Mutating a minibinder against an Imm42 family immunity protein

The binder covers a mostly helical surface of an Imm42 family immunity protein from Eikenella corrodens. A patch of leucine, phenylalanine, proline and methionine lies alongside a helix bearing tyrosines and aspartates, with loops around the edges. All the structures and effects described here are computed predictions, and real binding may differ.

The target sequence is: MIFGDPYKFAIQFDFVNDWIGLDGEGIFSLIVNGNYHPDYLPNQSITILDCFDSLNYKIYNLENKRNNDELFNLNKDLSFKKMNLLLENLHVIDEVTKFFEESVLDIPEIMTNKNYIWILYSMNSEKIIFRNSKGMVEELIFNRGYCYSVIYSALKWAKKYYSSSGMFDNIV

The starting binder, 82 residues in three helices, is: GKKETQEALYSTIFKIQVYVIDLKDISEEARKKAKKIHRKGRRAISKNAPEEELKELLEEAKKIKDKLLKALIKQKAEEAAQ

This is the structural model for those sequences.
Amino acid sequence: MIFGDPYKFAIQFDFVNDWIGLDGEGIFSLIVNGNYHPDYLPNQSITILDCFDSLNYKIYNLENKRNNDELFNLNKDLSFKKMNLLLENLHVIDEVTKFFEESVLDIPEIMTNKNYIWILYSMNSEKIIFRNSKGMVEELIFNRGYCYSVIYSALKWAKKYYSSSGMFDNIV
Amino acid sequence: GKKETQEALYSTIFKIQVYVIDLKDISEEARKKAKKIHRKGRRAISKNAPEEELKELLEEAKKIKDKLLKALIKQKAEEAAQ
């Protein structure tokens, strides 16, 4: 099942085991310009409910995310390098922690390495910066709200699917 | 207030996962504790649980975070000596 455009930003998941009324086990990925995140074939399933639970917090962070014109307007390689250098201080500075949480599309369930998917806002635009499968830094620019709308659509589906749980009441 | 407690809990859980990624030799016990507090914390936030429940989870999460951080600092010191 896919939400969004896989050549821009998309969310893909599939249930692998037969689960009726359970949390669900399966495959969960973010897709950026045809690059899967994570990019491995899992020999371990992921709890799909956990992924949607994490996406629900992500929607909150994106709703409140502020502009960062400085990083947005930098060259993609410089911006990516600068953001990764800030990450090295994650455990020391609360402002760096908040910046990281607001600027990353990743959820903890699929984070397997340091190849984070960064998002930045400027005026009516949003930018994704990421490392592709060849190890090169790429950037994509969308109208502001695209990634939010993709995540929100996935959460609307999850609200319906998990309706008996009472989760996702914040999703209309 | 309650909103600040929710944000602190999420941030602590997210740090836990970053530290789990960065550690080369994490025990299965530590990995299971990290997964468990992640699931509990995320559900409590989504359900808009009472602040008292969120504070208890936050304290548990901070203990797990601090143990992982201590191990990560030791690992980084050993790598720098290489």
């Amino acid at each position: 099942m896919i939400f969004g455009d896989p050549y821009k930003f998309a969310i893909q998941f599939d249930f692998v085991n037969d689960w009726i009324g359970l949390d669900g086990e399966g495959i969960f990925s973010l897709i950026v310009n045809g690059n899967y995140h994570p990019d491995y074939l899992p020999n371990q399933s992921i709890t799909i409910l956990d992924c949607f639970d994490s996406l629900n917090y992500k929607i909150y962070n994106l709703e409140n995310k502020r502009n960062n014109d400085e990083l947005f307007n930098l060259n993609k390689d410089l911006s990516f390098k600068k953001m990764n250098l800030l990450l090295e201080n994650l455990h020391v500075i609360d402002e760096v922690t908040k910046f990281f949480e607001e600027s990353v599309l990743d959820i903890p369930e699929i984070m397997t390495n340091k190849n984070y998917i960064w998002i930045l806002y400027s005026m009516n635009s949003e930018k994704i910066i990421f490392r592709n499968s060849k190890g090169m830094v790429e950037e994509l620019i969308f109208n502001r709200g695209y990634c939010y709308s993709v995540i929100y659509s996935a959460l609307k589906w999850a609200k319906k699917y998990y309706s008996s749980s009472g989760m996702f009441d914040n999703i209309v | 207030g309650k909103k600040e407690t929710q944000e602190a809990l999420y941030s602590t859980i997210f740090k836990i996962q970053v530290y789990v990624i960065d550690l080369k030799d994490i025990s299965e016990e530590a990995r299971k504790k990290a997964k468990k507090i992640h699931r509990k914390g995320r559900r409590a936030i989504s359900k808009n649980a009472p602040e008292e429940e969120l504070k208890e989870l936050l304290e548990e999460a901070k203990k797990i975070k601090d143990k992982l951080l201590k191990a990560l600092i030791k690992q980084k010191a050993e790598e720098a000596a290489q």

At the start, the binder's first helix lays Phe14, Val18 and Ile21 on the nonpolar patch. Its second helix brings Arg39, Arg42 and Arg43 to the region around the target's Asp23, Asp50 and Asp53, and its third touches the target's His91 through Leu69.

The first candidate carries Y10D, in the first helix, and predicted affinity is essentially unchanged. The tyrosine rests against the target's Tyr57 and Glu101. Aspartate keeps contact with Tyr57 and adds a hydrogen bond to it, but puts a negative charge near Glu101, while binder Glu7 loses its hydrogen bond to target Tyr60. These effects may cancel, and the mutation is not kept.

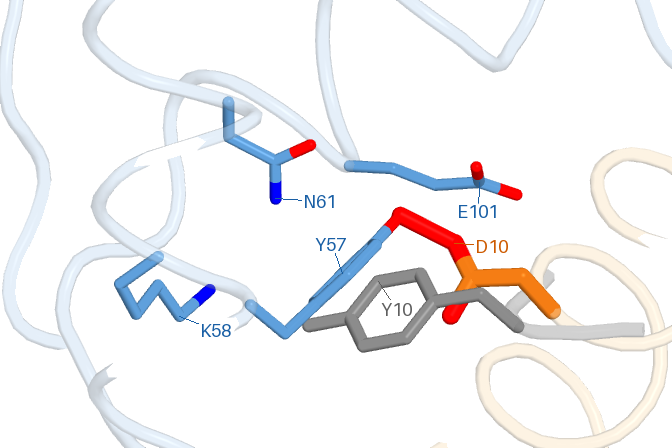
Y10D beside the target's Tyr57 and Glu101, with the old side chain gray, the new one orange and target residues blue. Here and below, any dashes link polar atoms that lie close in one sampled model; only those that persist from model to model count as bonds in the text.

With Q17E, Y19H and R43Q together, predicted affinity falls steeply. In the starting binder, Gln17 lies on the target's Pro108 and Met111, Tyr19 on its His91, and Arg43 forms a salt bridge with its Asp23. The candidate cannot be placed reliably. Adding negative charge and removing positive charge probably suits this acidic target poorly, but no single mutation can be blamed.

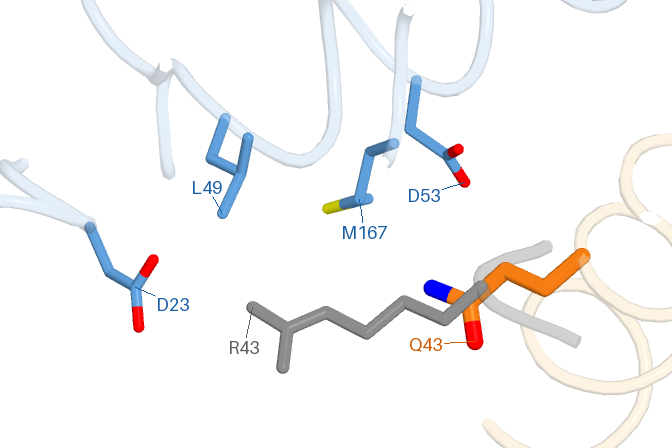
R43Q with the target's Asp23, Leu49 and Asp53.

Pairing I21T with L69F leaves predicted affinity about where it was. The smaller threonine touches the target's Thr112 instead of Met111 and Asn113, and the phenylalanine meets the target's His91 just as leucine did. The interface seems to accommodate the pair without benefit, so neither is carried forward.

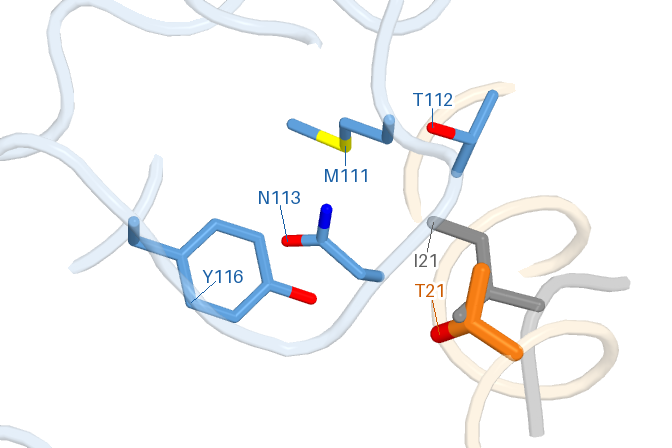
I21T near the target's Met111, Thr112 and Asn113.

The next candidate combines E7A, Y10L and R39S, and predicted affinity falls a long way. The mutations remove the carboxylate bonded to the target's Tyr60, the ring against its Tyr57, and the arginine paired with its Asp23 and Asp50. Serine cannot replace those salt bridges, but with no trustworthy model of the complex, that is only one possible cause.

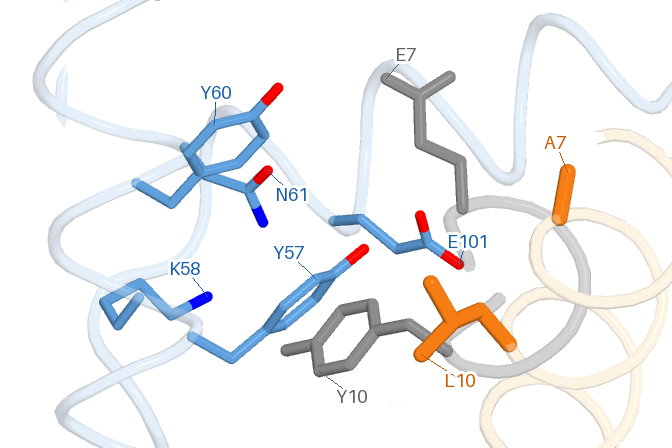
Y10L and E7A with the target's Tyr57, Tyr60 and Glu101.

F14D alone produces a large fall in predicted affinity. The binder's Phe14 sits against the target's Phe100, and with aspartate there no convincing binding arrangement emerges. The likely problem is burying a charge, since a carboxylate must shed water to enter a nonpolar patch and gets little in return.

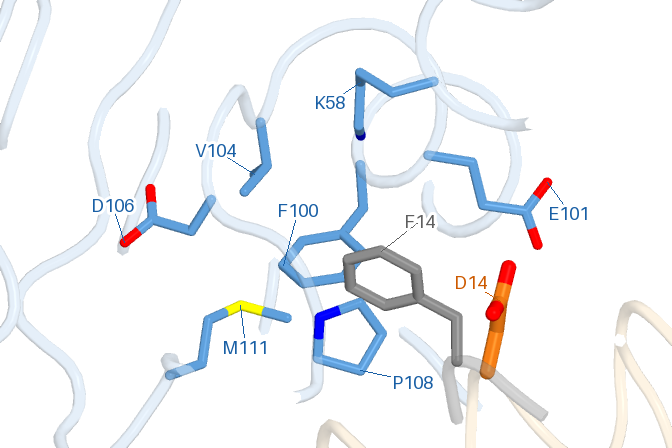
F14D among the target's Phe100, Glu101, Val104 and Asp106.

When F14E, I21L and R43N come together, predicted affinity falls sharply. The binder again offers an acid to the target's Phe100, while reshaping the side chain on target Met111 and giving up the salt bridge to target Asp23. Its placement is uncertain. The result agrees with F14D, although the other mutations may contribute.

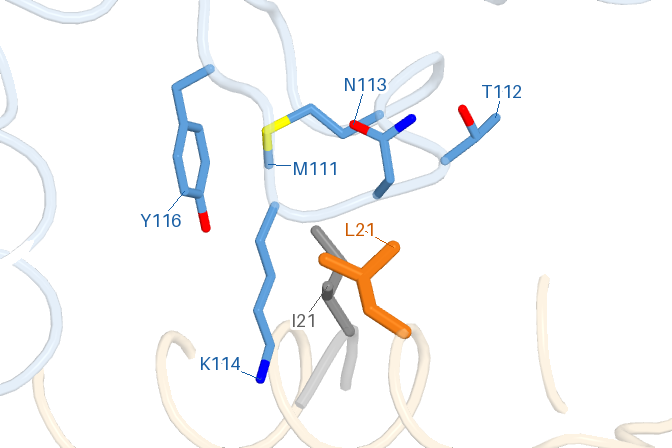
I21L beside the target's Met111, Asn113 and Lys114.

For Q17A with V18E, predicted affinity falls far below that of the start. Alanine shortens the side chain that reached the target's Pro108 and Met111, and glutamate replaces a valine nestled against its Leu90 and Phe100. No reliable complex is predicted. Charge in the nonpolar patch is again a plausible cause, though it is not tested separately.

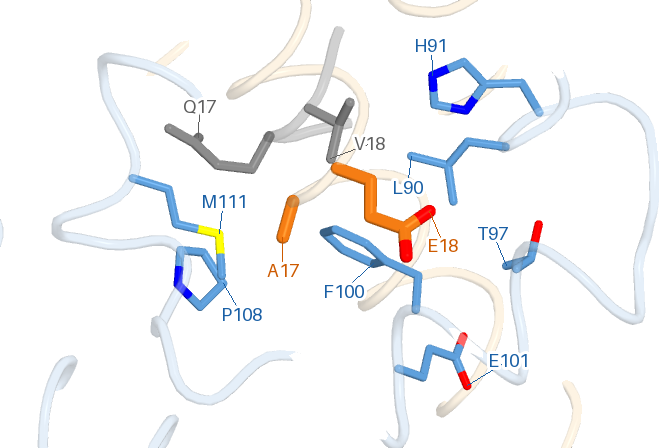
V18E and Q17A with the target's Leu90, Phe100, Pro108 and Met111.

K3Q and Y19M make no appreciable difference to predicted affinity. Binder Lys3 only grazes the target's Tyr60, binder Tyr19 leans on its His91, and neither replacement holds a lasting contact. Elsewhere, binder Arg43 gains contact with the target's Leu49 and a salt bridge to its Asp53, while binder Phe14 slips off target Phe100. The exchange looks even, and the start remains the best design so far.

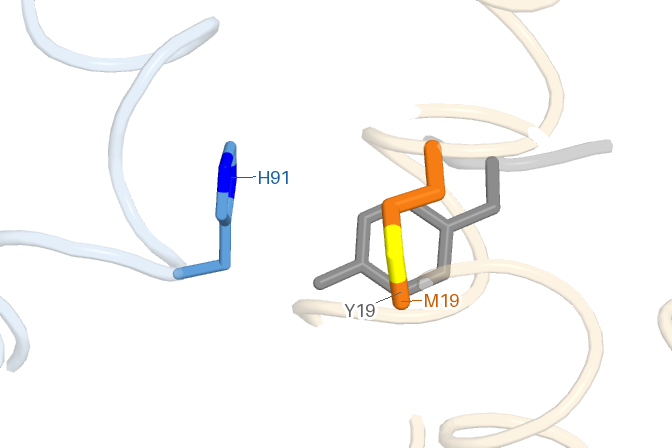
Y19M next to the target's His91.

With K3H and R43L, predicted affinity falls. The lysine has little contact to lose, whereas leucine cannot reproduce the arginine's salt bridge to the target's Asp23. That makes R43L the likelier cause, but the mutations are not separated and the modelled complex is too uncertain to settle it.

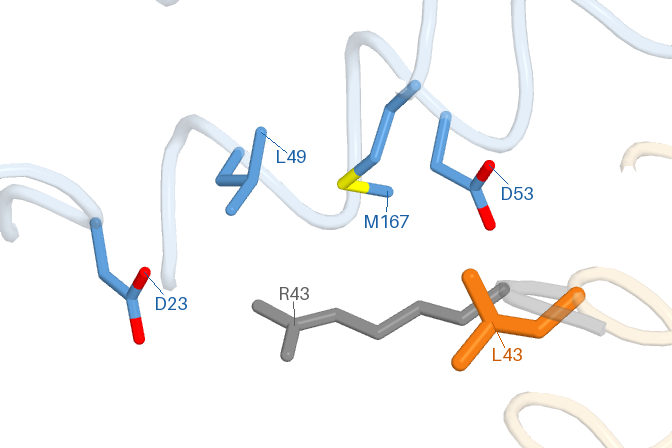
R43L with the target's Asp23, Leu49, Asp53 and Met167.

The candidate with T5V and K40H shows a rise in predicted affinity and becomes the best design so far. Neither position, in the first and second helices respectively, keeps contact with the target before or after. Binder Tyr10 moves from the target's Glu101 to its Ser54 and Pro108, binder Lys35 gains a hydrogen bond to target Gln44, and binder Glu7 loses its bond to target Tyr60. The effect appears indirect, and the contacts do not clearly explain it.

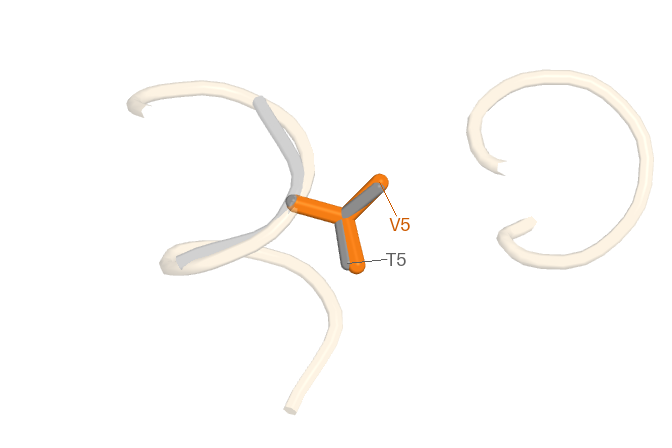
T5V, with the old binder laid onto the new pose and no target residue near enough to draw.

Adding E7W makes predicted affinity rise sharply. The glutamate at this stage touches the target's Tyr57, whereas tryptophan spans Tyr57 and Tyr60, and its broad ring probably covers those tyrosines better than a carboxylate can. Binder Lys15 also gains a salt bridge to target Asp94. The mutation joins T5V and K40H in the best design so far.

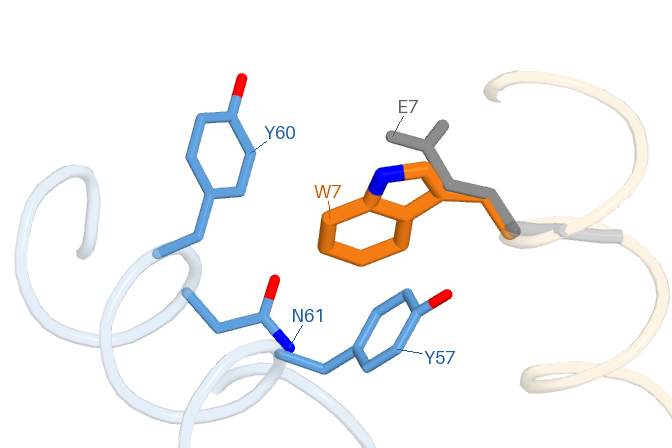
E7W beside the target's Tyr57, Tyr60 and Asn61.

On that background, D22N brings a steep fall in predicted affinity. The aspartate, late in the first helix, forms a salt bridge with the target's Lys114, while the neutral asparagine only brushes Lys114 and Glu88. The binder shifts, and its Tyr10 and Phe14 leave the target's Pro108. The salt bridge may help hold this particular arrangement in place.

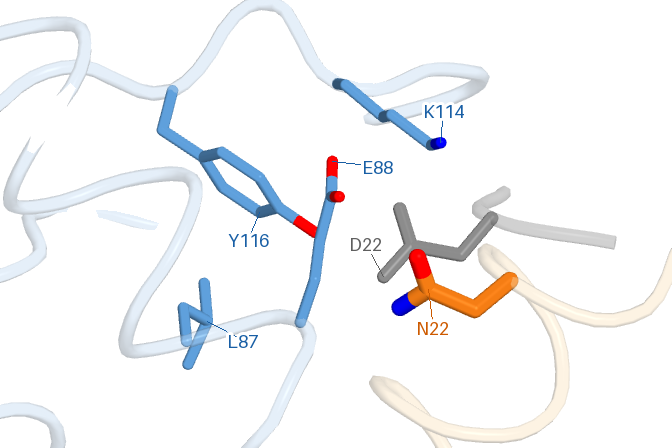
D22N with the target's Glu88 and Lys114.

Combining D22N with the reversion W7E, the next candidate shows a fall in predicted affinity. The salt bridge to the target's Lys114 is again absent, and glutamate scarcely reaches its Tyr57 and Tyr60. Binder Phe14 gains the target's Leu87 and Leu90, and binder Arg39 pairs with target Asp23, which may explain why the loss is milder than with D22N alone.

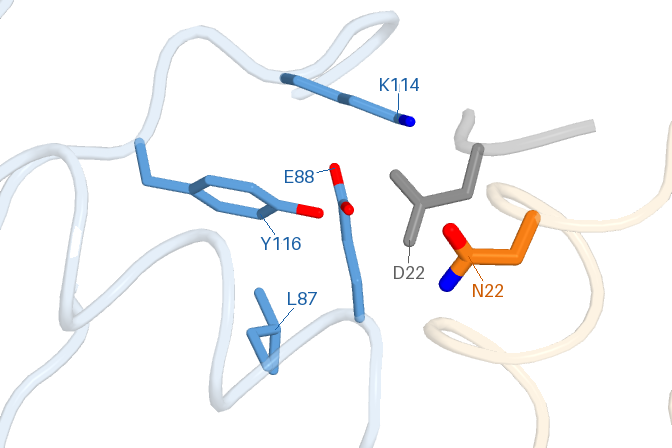
D22N near the target's Leu87, Glu88, Lys114 and Tyr116.

S11K and S46N together make predicted affinity fall heavily. In the best design so far, binder Ser11 hydrogen-bonds to target Glu101, and binder Ser46 bonds to the target's Asp50 while fitting against its Leu49 and Met167. Larger side chains may crowd these sites, even a lysine facing an acid, but there is no dependable structure to confirm it.

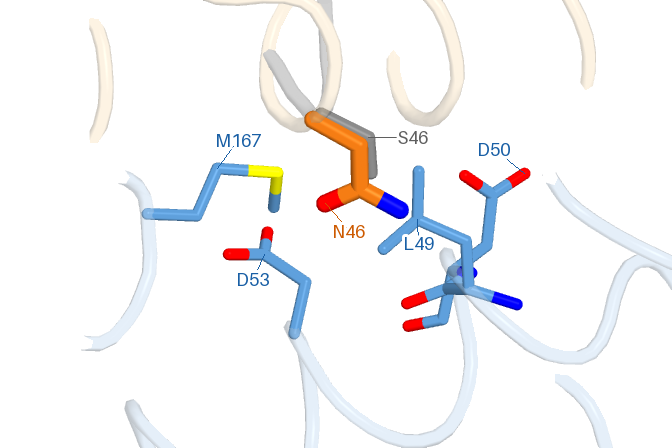
S46N, laid onto the earlier design's pose, with the target's Leu49, Asp50 and Met167.

With F14Y, predicted affinity falls. The phenylalanine now lies among the target's Phe100, Val104, Pro108 and Met111. Tyrosine keeps most of that packing and hydrogen-bonds to the backbone of target Asp106, but loses Val104. The new bond apparently does not repay the cost of fitting a hydroxyl into this pocket.

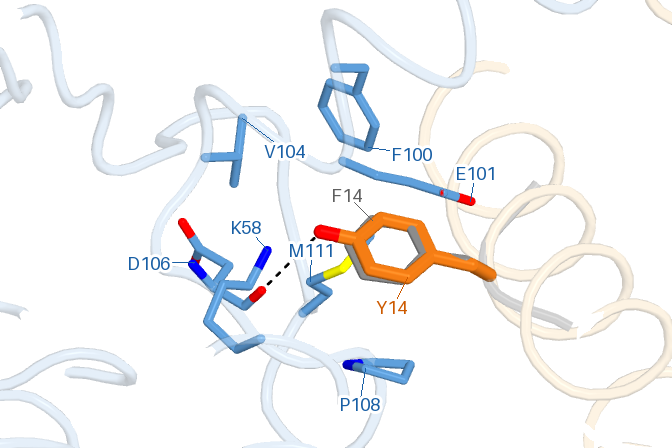
F14Y among the target's Phe100, Val104, Asp106 and Pro108.

The next candidate carries W7E, I13T and D22N, and predicted affinity rises. The binder shifts, leaving its Glu7 only just touching the target's Tyr57 and Lys98, and its Asn22 resting on target Glu88. Binder Tyr10 and Phe14 leave target Pro108, the tyrosine gaining hydrogen bonds to the target's Lys58 and Asp106 and the phenylalanine reaching its Leu87.

Only I13T distinguishes this candidate from the earlier W7E and D22N pair, so on that background it turns a loss into a gain. Yet neither isoleucine nor threonine stays in contact with the target. Threonine may alter how the first helix sits, but the contacts give no direct explanation. All three mutations are carried forward.

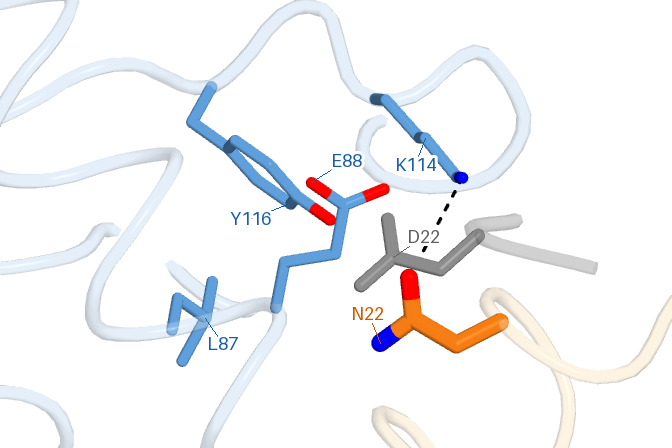
D22N beside the target's Leu87, Glu88 and Lys114.

Y10K with H38W causes a large fall in predicted affinity. Lysine stays against the target's Tyr57 and makes a backbone hydrogen bond with it, but the tyrosine's bonds to target Lys58 and Asp106 disappear. Tryptophan settles on target Pro108, which histidine hardly reached, and binder Ser11 loses its bond to target Glu101. The lost hydrogen bonds, the added bulk or both could be responsible.

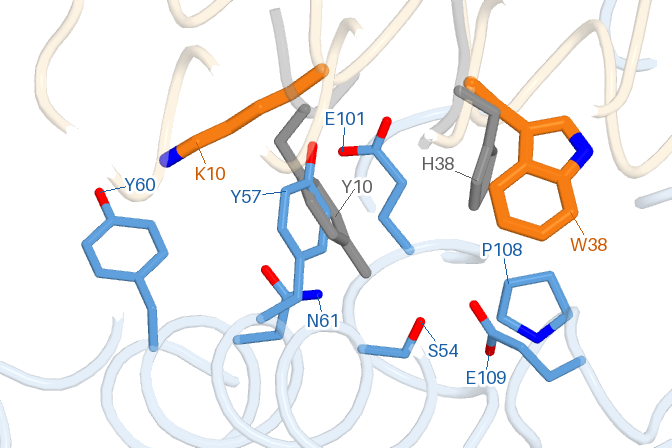
Y10K and H38W with the target's Tyr57, Glu101 and Pro108.

After K47V, in the second helix, predicted affinity falls. Both side chains touch the target's Met167, but binder Arg43 loses its own contact there, binder Arg39 loses a hydrogen bond to target Thr47, and binder Asn22 leaves target Glu88. A long, positive side chain may suit this acidic neighborhood better, and valine is also less favorable in a helix.

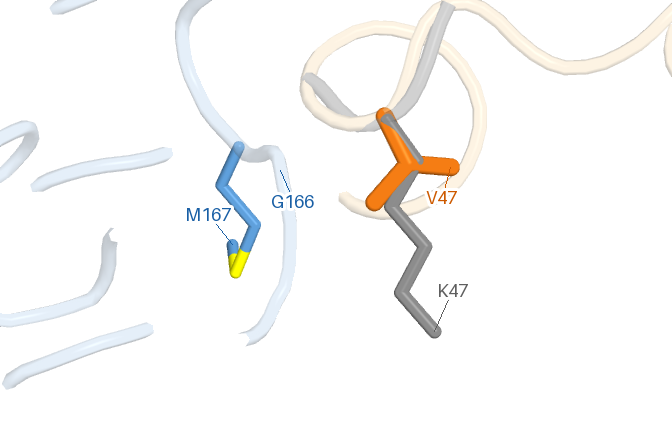
K47V next to the target's Gly166 and Met167.

The best design overall carries T5V, I13T, D22N and K40H, with position 7 back to glutamate. Its predicted affinity is far above that of the start, and its interface is modelled with confidence.

Its sequence is: GKKEVQEALYSTTFKIQVYVINLKDISEEARKKAKKIHRHGRRAISKNAPEEELKELLEEAKKIKDKLLKALIKQKAEEAAQ

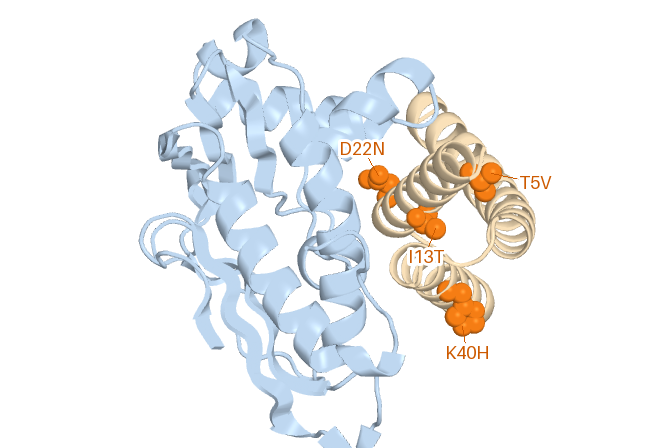
The final complex, with the target pale blue, the binder pale orange and the side chains that differ from the start as orange spheres.

Against this target, the predictions favor a nonpolar center on the binder's first helix, with Phe14 and Val18 over the target's Leu87 and Leu90 and the phenylalanine also reaching its Phe100 and Val104. Around that center they favor polar partners: binder Tyr10 for target Lys58 and Asp106, a small Ser11 for target Glu101, and Lys15 for target Asp94. On the second helix, binder Arg39, Arg42 and Arg43 answer the target's Asp23, Asp50, Asp53 and Asp106, while binder Ser46 and Lys47 meet the target's loop at Met167 and Phe168.

The predictions argue against acids in the nonpolar center, a hydroxyl on binder Phe14 and valine at binder position 47. They also discourage removing the arginines or enlarging the serines, though that evidence comes only from combined mutations. Binder Trp7 on the target's tyrosines and binder Asp22 at its Lys114 are favored in one arrangement, yet the best design does without both once Thr13 is present, so such contacts need judging afresh whenever the binder shifts.